The target is a 2'-5' RNA ligase from the Parcubacteria group, possibly just one domain of it: MNKQNIGYITANFLEKEKIEIINWSKIINNKDLYFAKKDGKIDGGNVTGDLHLTLFYGFDEDKINKNYIEKIINNVNLGSIEIGDMSTFSFPGQEYKVLYLAIKDNEGRIKECHEELKNLPHFAEYQKFKFTPHVAIAFLKKEFDETIVTYNGPRFLHIKKIVYHSKGKTIS

The starting design is a 65-residue minibinder: GYEIRIKKFFNPKSGKITVQFLQYDLSNPDENQEPDELYEDDFPVDEEVDIEKLIEIFLPVWLGV

Backbone model:
């Protein structure tokens, strides 16, 4: 069994905007959140404490050129990030659903960034899924009726920084 | 909300097993809605496709963790 050294890139947001979303998300009661403990698996609950937009997942860290990644990161301008619909997704048979904010990529800047990053060495299996920019908010119990929740946080977010992640490391 | 349904079938055009992740809108009551295709790949007919592994690849890609 081959162990993959995987890297990924996220964008995080201005602290004030993150705090506004955290405060809004408190309208979801703890009893309606889904929590699970399993070896290395999702803890669940409210995840706004780690609010981020994933730009690319699955770099082959053993082959990547750090200087080229830093060049791309330093030249990225995603502009103002417009929040679209709040929604959920689930798989049949799972006991939870994931609440998220969709992101409108009106000018295509997020997609363009993702496609440029795709030219770097990566594991192909992570790129076979449709790229859908979004921000995860919480793991919900599947029976919770999220239609009673209205998103009242910021309609536009602004990038604080773009961060490369490796198995417990961040490229600065 | 959405539900991601997984289809696995023989595709006579390719001669292979096709696996799709299809996103259905649960707020849309139309049984004939067109789902959004999130994933499609083909596998040799003699390969045992591990759907749980595909989900294990999908989740960290989506969640960024």
């Amino acid at each position: 069994m081959n162990k993959q050294n995987i890297g990924y890139i996220t964008a995080n947001f201005l602290e004030k905007e993150k705090i506004e979303i955290i405060n809004w998300s408190k309208i979801i009661n703890n009893k309606d959140l889904y929590f699970a403990k399993k070896d290395g698996k999702i803890d669940g609950g409210n995840v706004t404490g780690d609010l981020h937009l994933t730009l690319f997942y699955g770099f082959d860290e053993d082959k990547i050129n750090k200087n080229y990644i830093e060049k791309i990161i330093n030249n990225v301008n995603l502009g103002s990030i417009e929040i679209g619909d709040m929604s959920t997704f689930s798989f049949p048979g799972q006991e939870y659903k994931v609440l998220y904010l969709a992101i409108k990529d009106n000018e295509g800047r997020i997609k363009e960034c993702h496609e440029e990053l795709k030219n770097l060495p990566h594991f192909a299996e992570y790129q076979k899924f449709k790229f859908t920019p979004h921000v995860a908010i919480a793991f919900l119990k599947k029976e919770f009726d999220e239609t009673i929740v209205t998103y009242n946080g910021p309609r536009f977010l602004h990038i604080k920084k773009i961060v490369y992640h490796s198995k417990g490391k961040t490229i600065s | 909300g959405y539900e991601i349904r997984i289809k696995k079938f023989f595709n006579p055009k390719s001669g292979k097993i096709t696996v799709q992740f299809l996103q259905y809108d649960l707020s849309n009551p139309d049984e004939n809605q067109e789902p959004d295709e999130l994933y499609e790949d083909d596998f040799p007919v003699d390969e045992e496709v591990d759907i749980e592994k595909l989900i294990e690849i999908f989740l960290p890609v989506w969640l960024g963790v």

The site runs from an exposed strand of the target, S87 to S90, across an aromatic patch that includes F89, F91, Y126 and F129, to H52 and H134. The binder's first strand pairs with that target strand, its third strand lies along target K128 to K130, and its helix covers the aromatic patch. All structures and effects here come from computation, and none has been measured. Each design is compared with the parent, meaning the best design so far.

I57M, in the binder's helix, is predicted to bind better and becomes the parent. Methionine lies against the same target residues as isoleucine, E125, Y126 and F129, so its longer, more flexible chain may simply fit them more comfortably. Binder K53 also picks up a hydrogen bond to the backbone of target S172.

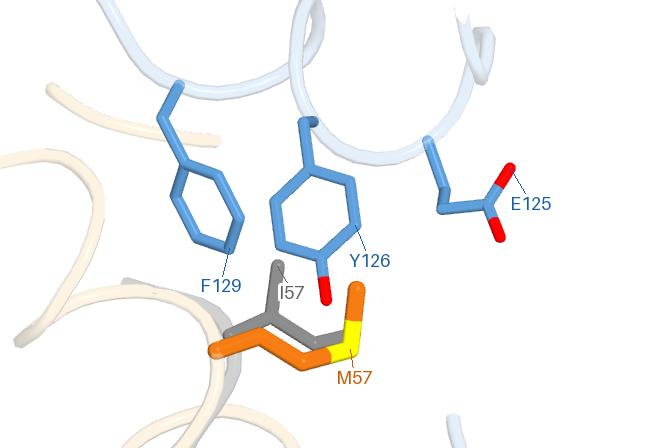
I57M beside target E125, Y126 and F129, with the old side chain gray, the new one orange and the target's residues blue. The close-ups each come from a single predicted structure, whose polar contacts are dashed; the text follows the consensus of the predictions, so the two can differ.

L38E with V61F comes out far behind in the prediction, and no reliable pose emerges. In the parent, L38 on the third strand rests against target K130 and shares a backbone hydrogen bond with it, while V61 in the helix sits among target Y57, Y126 and F129. A ring may be too large for that space, but the new charge at 38 could equally be responsible.

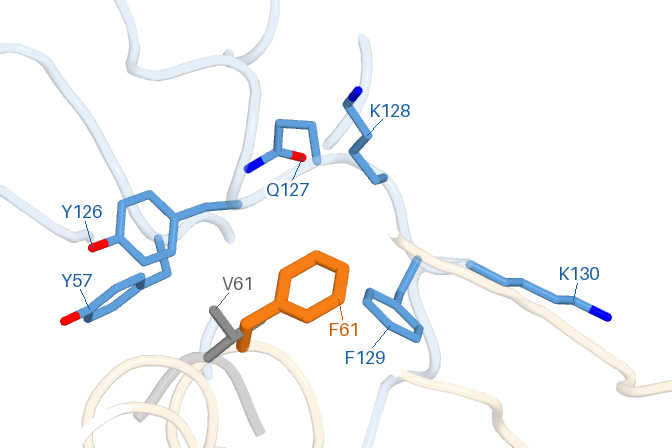
V61F with target Y57, Y126 and F129.

D36F with K53E leaves predicted binding about the same, so the parent stays. On the third strand, position 36 trades its salt bridge with target K130 for packing against K130 and T132. In the helix, E53 lets go of target S172. Neither polar contact seems essential, although gains and losses could be cancelling.

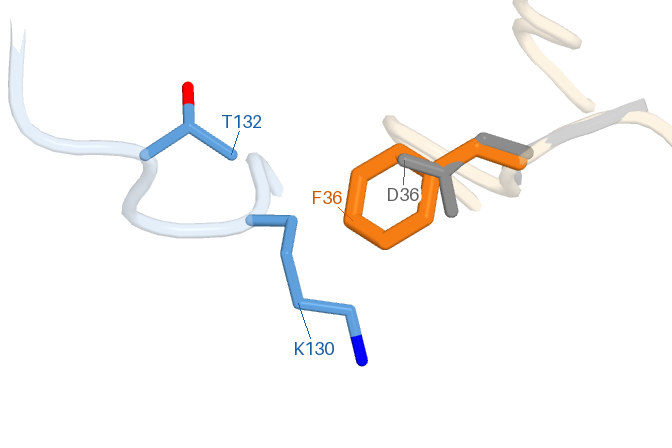
D36F next to target K130 and T132.

R5G, in the first strand, is predicted to destabilize the complex. The arginine only grazes target P92, and glycine makes no lasting contact. The link from binder K53 to target S172 also goes, but the previous design tolerates that. More plausibly, glycine loosens a strand that must hold its shape to pair with the target.

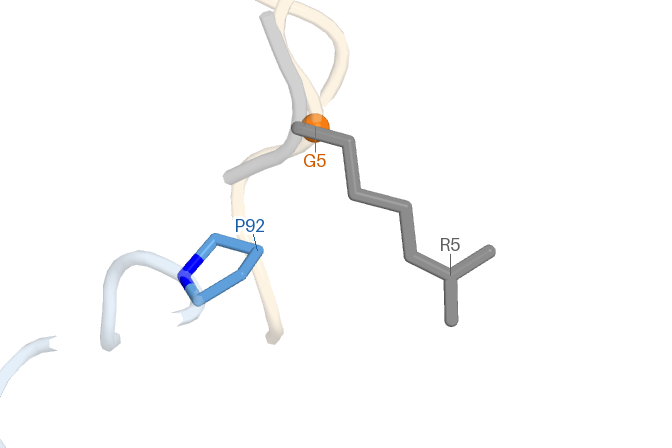
R5G near target P92.

With Y39E, the design is predicted to bind far worse and has no dependable pose. The tyrosine, on the third strand, lies against target K128 and F129. Glutamate might look like a partner for the lysine, but the result suggests that a ring covering the lysine's hydrocarbon stem and the phenylalanine is worth much more.

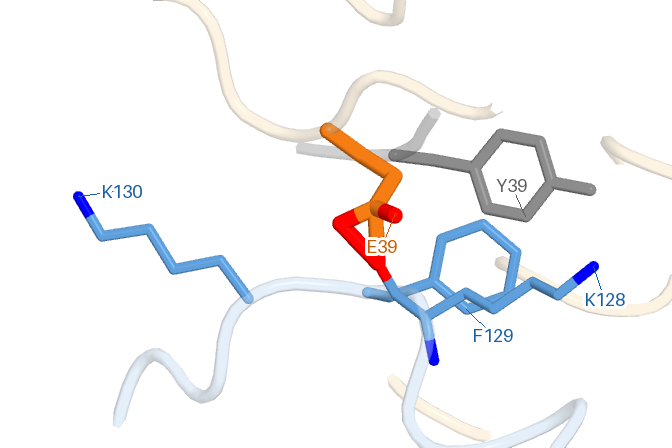
Y39E with target K128, F129 and K130.

Combining L38Y and G64V is predicted to destabilize the complex severely, again leaving the pose uncertain. L38 normally lies along target K130, and G64, just past the helix, makes a backbone hydrogen bond to target H52. Valine could crowd that spot or resist a backbone shape that glycine allows, though its effect cannot be separated from the tyrosine's.

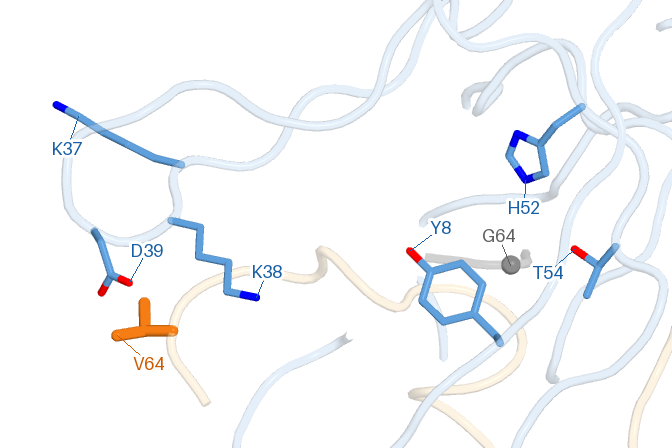
G64V laid onto the earlier design's pose, near target Y8, H52 and T54.

The pair F21W and L54Y falls far behind in the prediction. The model finds no convincing placement for it. In the parent, F21 on the second strand meets target F91, and L54 in the helix just brushes target F129. Both replacements add bulk, which may disturb the binder's own packing or its fit to the aromatic patch.

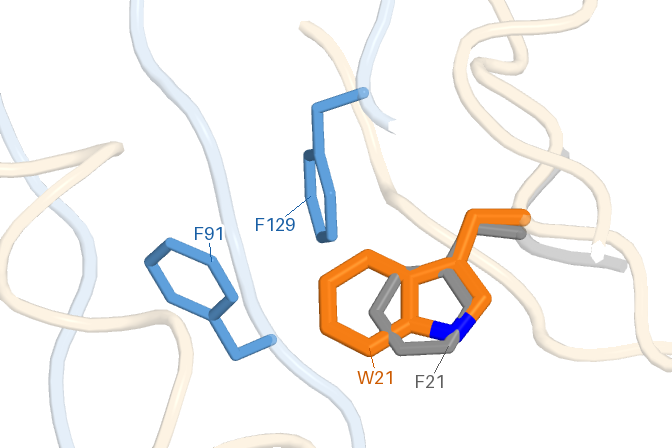
F21W beside target F91 and F129.

L59F, in the helix, makes no real difference to the prediction and is not kept. Leucine contacts target F89, whereas phenylalanine reaches F91 and Y96 as well. There is evidently room for a ring, but touching more of the target brings no computed benefit here.

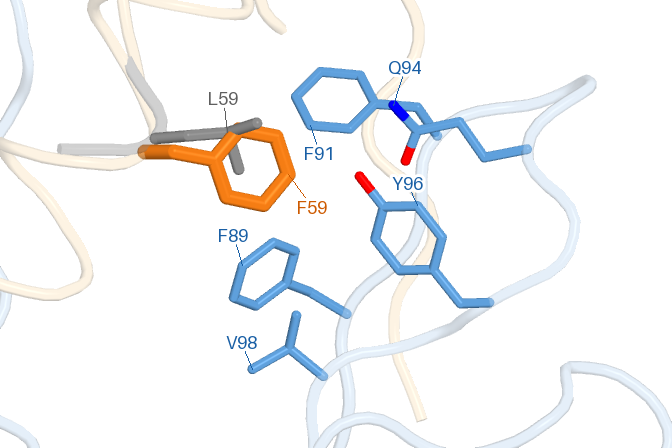
L59F among target F89, F91 and Y96.

M57K together with L63Y is predicted to bind worse. Both are in the helix. K57 forms a salt bridge with target E125 and still lies on Y126 and F129, while Y63 keeps the leucine's backbone hydrogen bond to target H52 and its contact with F139. Binder L59 loses target F89, and K53 loses S172. The salt bridge may not repay the cost of placing a charge beside aromatic rings, or the tyrosine may fit poorly.

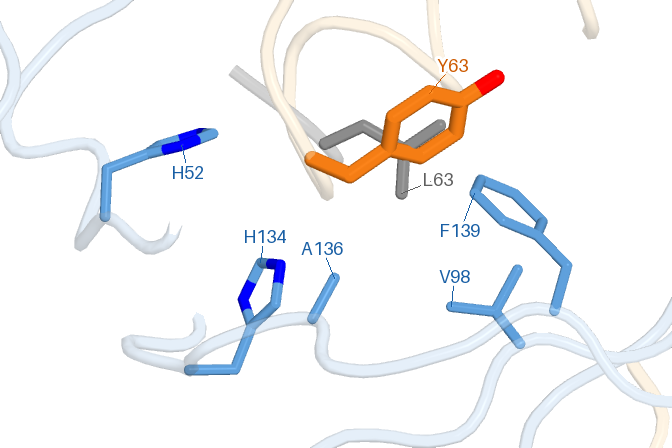
L63Y with target H52, H134 and F139.

P60K with W62R comes out ahead in the prediction, and both helix replacements pass into the new parent. Lysine rests on target Y57 as proline did, and it restores a backbone NH that may favor a more regular helix. Arginine keeps the tryptophan's packing on target F89 and H134 and its backbone bond to H134. It gives up target Y100, and its side-chain hydrogen bond goes to T132 instead of H134. Binder G64 gains a backbone bond to target T54, while the contacts with target S172 and K167 go. Either replacement could account for the gain.

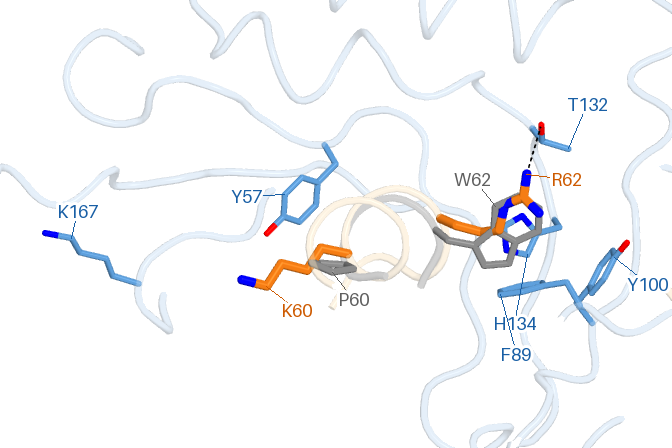
W62R and P60K with target Y57, F89, Y100, T132 and H134.

Adding I4W while reverting with R62W is predicted to bind much worse. W4, in the first strand, retains the isoleucine's contacts with target F89 and F91 and the backbone pairing with S90, and W62 recovers its earlier contacts. However, binder F58 loses target F89, K60 loses Y57, and L38 no longer packs on K130. The bulky ring at 4 may displace its neighbors, but the reversion could also contribute.

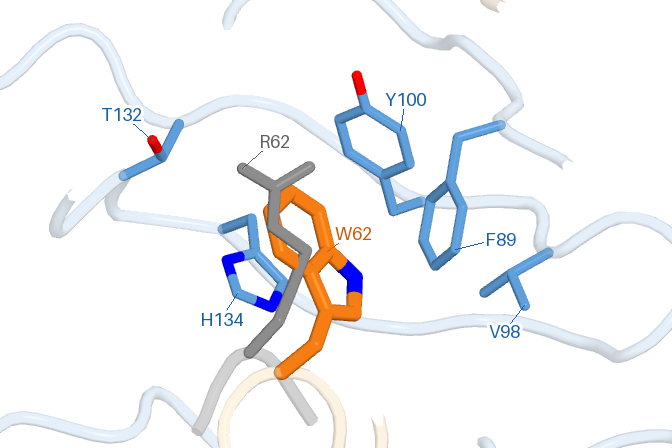
R62W with target F89, Y100, T132 and H134.

Y39K plus L63K is predicted to be strongly destabilizing. K39 still touches target F129 but leaves K128, whose like charge may repel it. K63 keeps target H52 and F139 but loses F89, which the leucine reaches in this parent. Binder G64 also loses its bonds to target H52 and T54. Both replacements put charge on largely nonpolar contacts, a likely source of the damage.

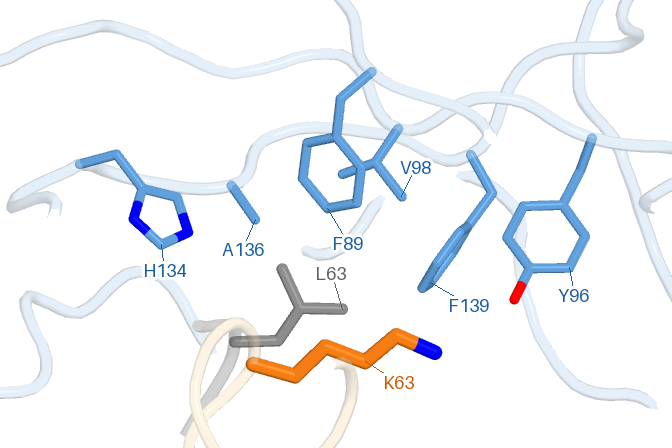
L63K near target F89, H134 and F139.

S27D with Y39F comes out level with the parent in the prediction and is not carried forward. Position 27 is in a loop and has no stable target contact either way. F39 lies on target K128 and F129 just as tyrosine does, suggesting that the ring matters and the hydroxyl is dispensable.

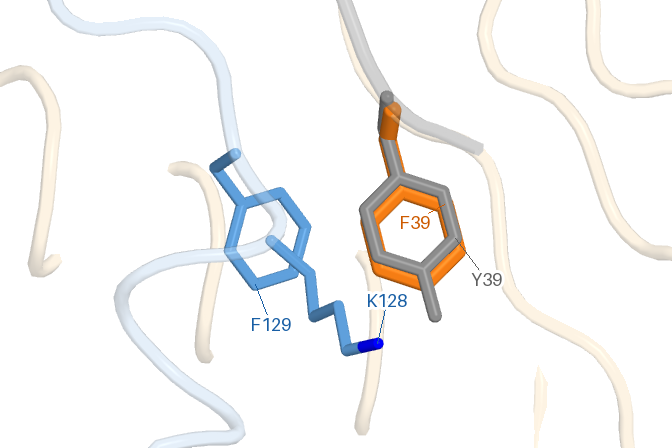
Y39F against target K128 and F129.

On its own, L63E is predicted to bind worse. The backbone bond to target H52 survives, but the packing on F89 and F139 is gone. Binder G64 loses target H52 while gaining Y8, and binder Y2 loses target F89 and S90. Because this replacement stands alone, it is the clearest evidence that this end of the helix prefers a nonpolar side chain.

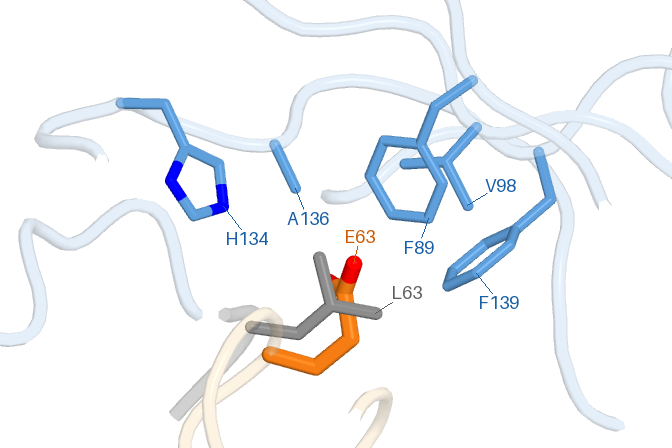
L63E near target F89, H134 and F139.

For I4V, the prediction is essentially unchanged, and the parent keeps isoleucine. Valine preserves the backbone pairing with target S90 and the contact with F91, though it no longer reaches F89. Both residues branch at the beta carbon and suit a strand, which may explain the tolerance.

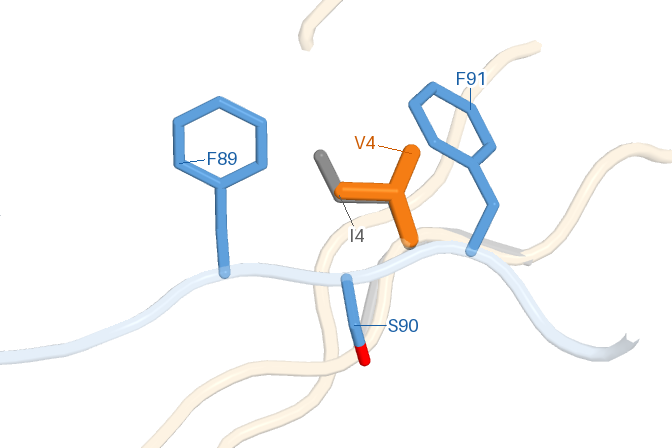
I4V beside target F89, S90 and F91.

I4L with L38F ends up far behind in the prediction. Both positions keep their partners, target F89, S90 and F91 for L4 and target K130 for F38, so their own contacts do not explain the drop. Further off, binder L59 loses target F89, and R62 and L63 lose their backbone bonds to target H134 and H52. Changed side-chain shapes on the strands may be shifting the helix, a cost that new contacts from binder Y2, Q23 and E52 do not offset.

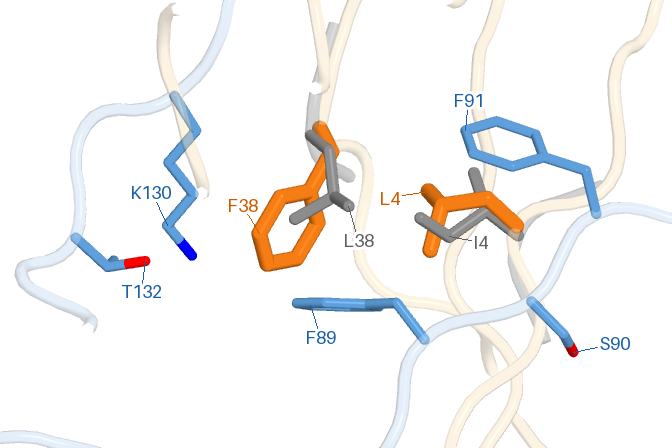
I4L and L38F with target F89, S90, F91 and K130.

Pairing I4S with V65I is predicted to destabilize the complex. Like valine, S4 holds target S90 and F91 and misses F89, but it offers much less nonpolar surface. At the binder's C-terminus, V65 only skims target Y8 and Y57, whereas I65 makes backbone bonds to Y57 and K167. Meanwhile, binder G64 loses target H52. Serine is a plausible cause, though it is not tested alone.

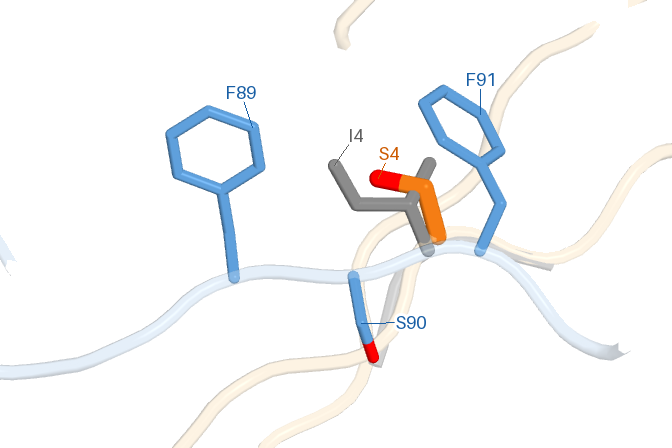
I4S beside target F89, S90 and F91.

E3W with Y39F is predicted to bind worse. W3, in the first strand, touches target P92 as glutamate does, and F39 keeps target K128 and F129. Binder E52 gains a hydrogen bond to target Q94, while G64 loses its bond to H52. Since Y39F is tolerated alongside S27D, the tryptophan is the likelier cause, although its contacts do not show why.

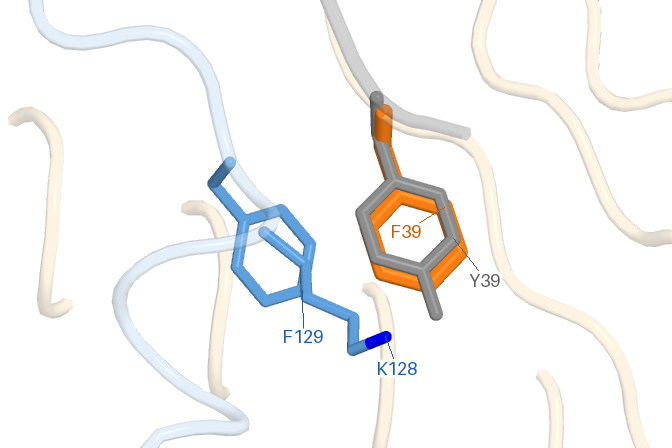
Y39F with target K128 and F129.

E37L with L59Q is predicted to bind about as well as the parent, which remains in place. Position 37, on the third strand, has only a glancing contact with target K130 as either residue. Q59 exchanges packing on target F89 for a hydrogen bond to Y96. Taken with L59F, this suggests that position 59 accepts quite different chemistries.

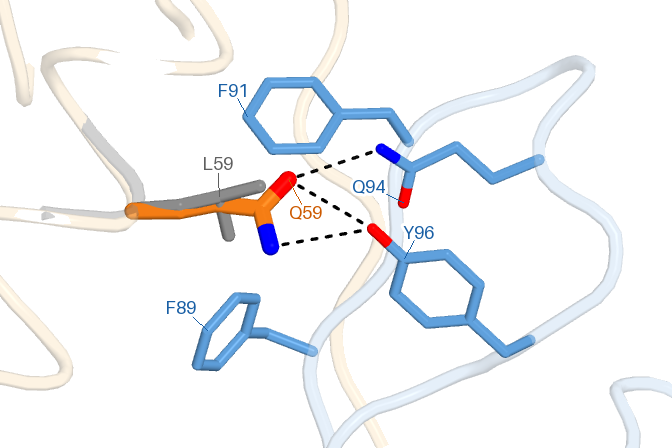
L59Q near target F89, F91, Q94 and Y96.

The best design overall carries I57M, P60K and W62R. It is predicted to bind far better than the start, with a confidently modelled interface: GYEIRIKKFFNPKSGKITVQFLQYDLSNPDENQEPDELYEDDFPVDEEVDIEKLIEMFLKVRLGV

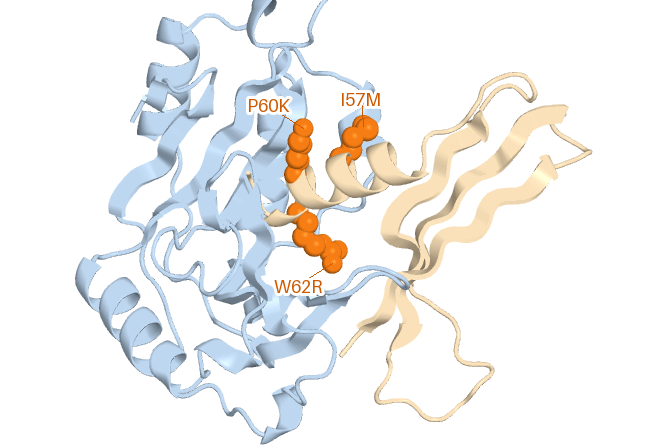
The whole final complex, with the target pale blue, the binder pale orange and the side chains that differ from the start as orange spheres.

For this target, the predictions favor a binder that covers the aromatic patch with well-fitted nonpolar side chains and is anchored by backbone hydrogen bonds to target T88, S90, K130, H134, H52 and T54. On the binder's strands, they favor isoleucine or valine at 4, against target F91, and tyrosine or phenylalanine at 39, against target K128 and F129. In the helix, they favor methionine at 57, the combination of lysine at 60 and arginine at 62, and leucine at 63 against target F89 and F139. Binder Y2 and F58 also cover the patch but are never varied. Positions 27, 36, 37, 53 and 59 appear more forgiving.

The clearest things to avoid, each predicted to hurt on its own, are glutamate at 39 or 63 and glycine at 5. Every design that replaces L38 comes out far behind, as do those with larger residues at 21, 54, 61 or 64, although these changes always come in pairs. An added ring or salt bridge is no guarantee of better predicted binding, especially if the binder's existing contacts slip.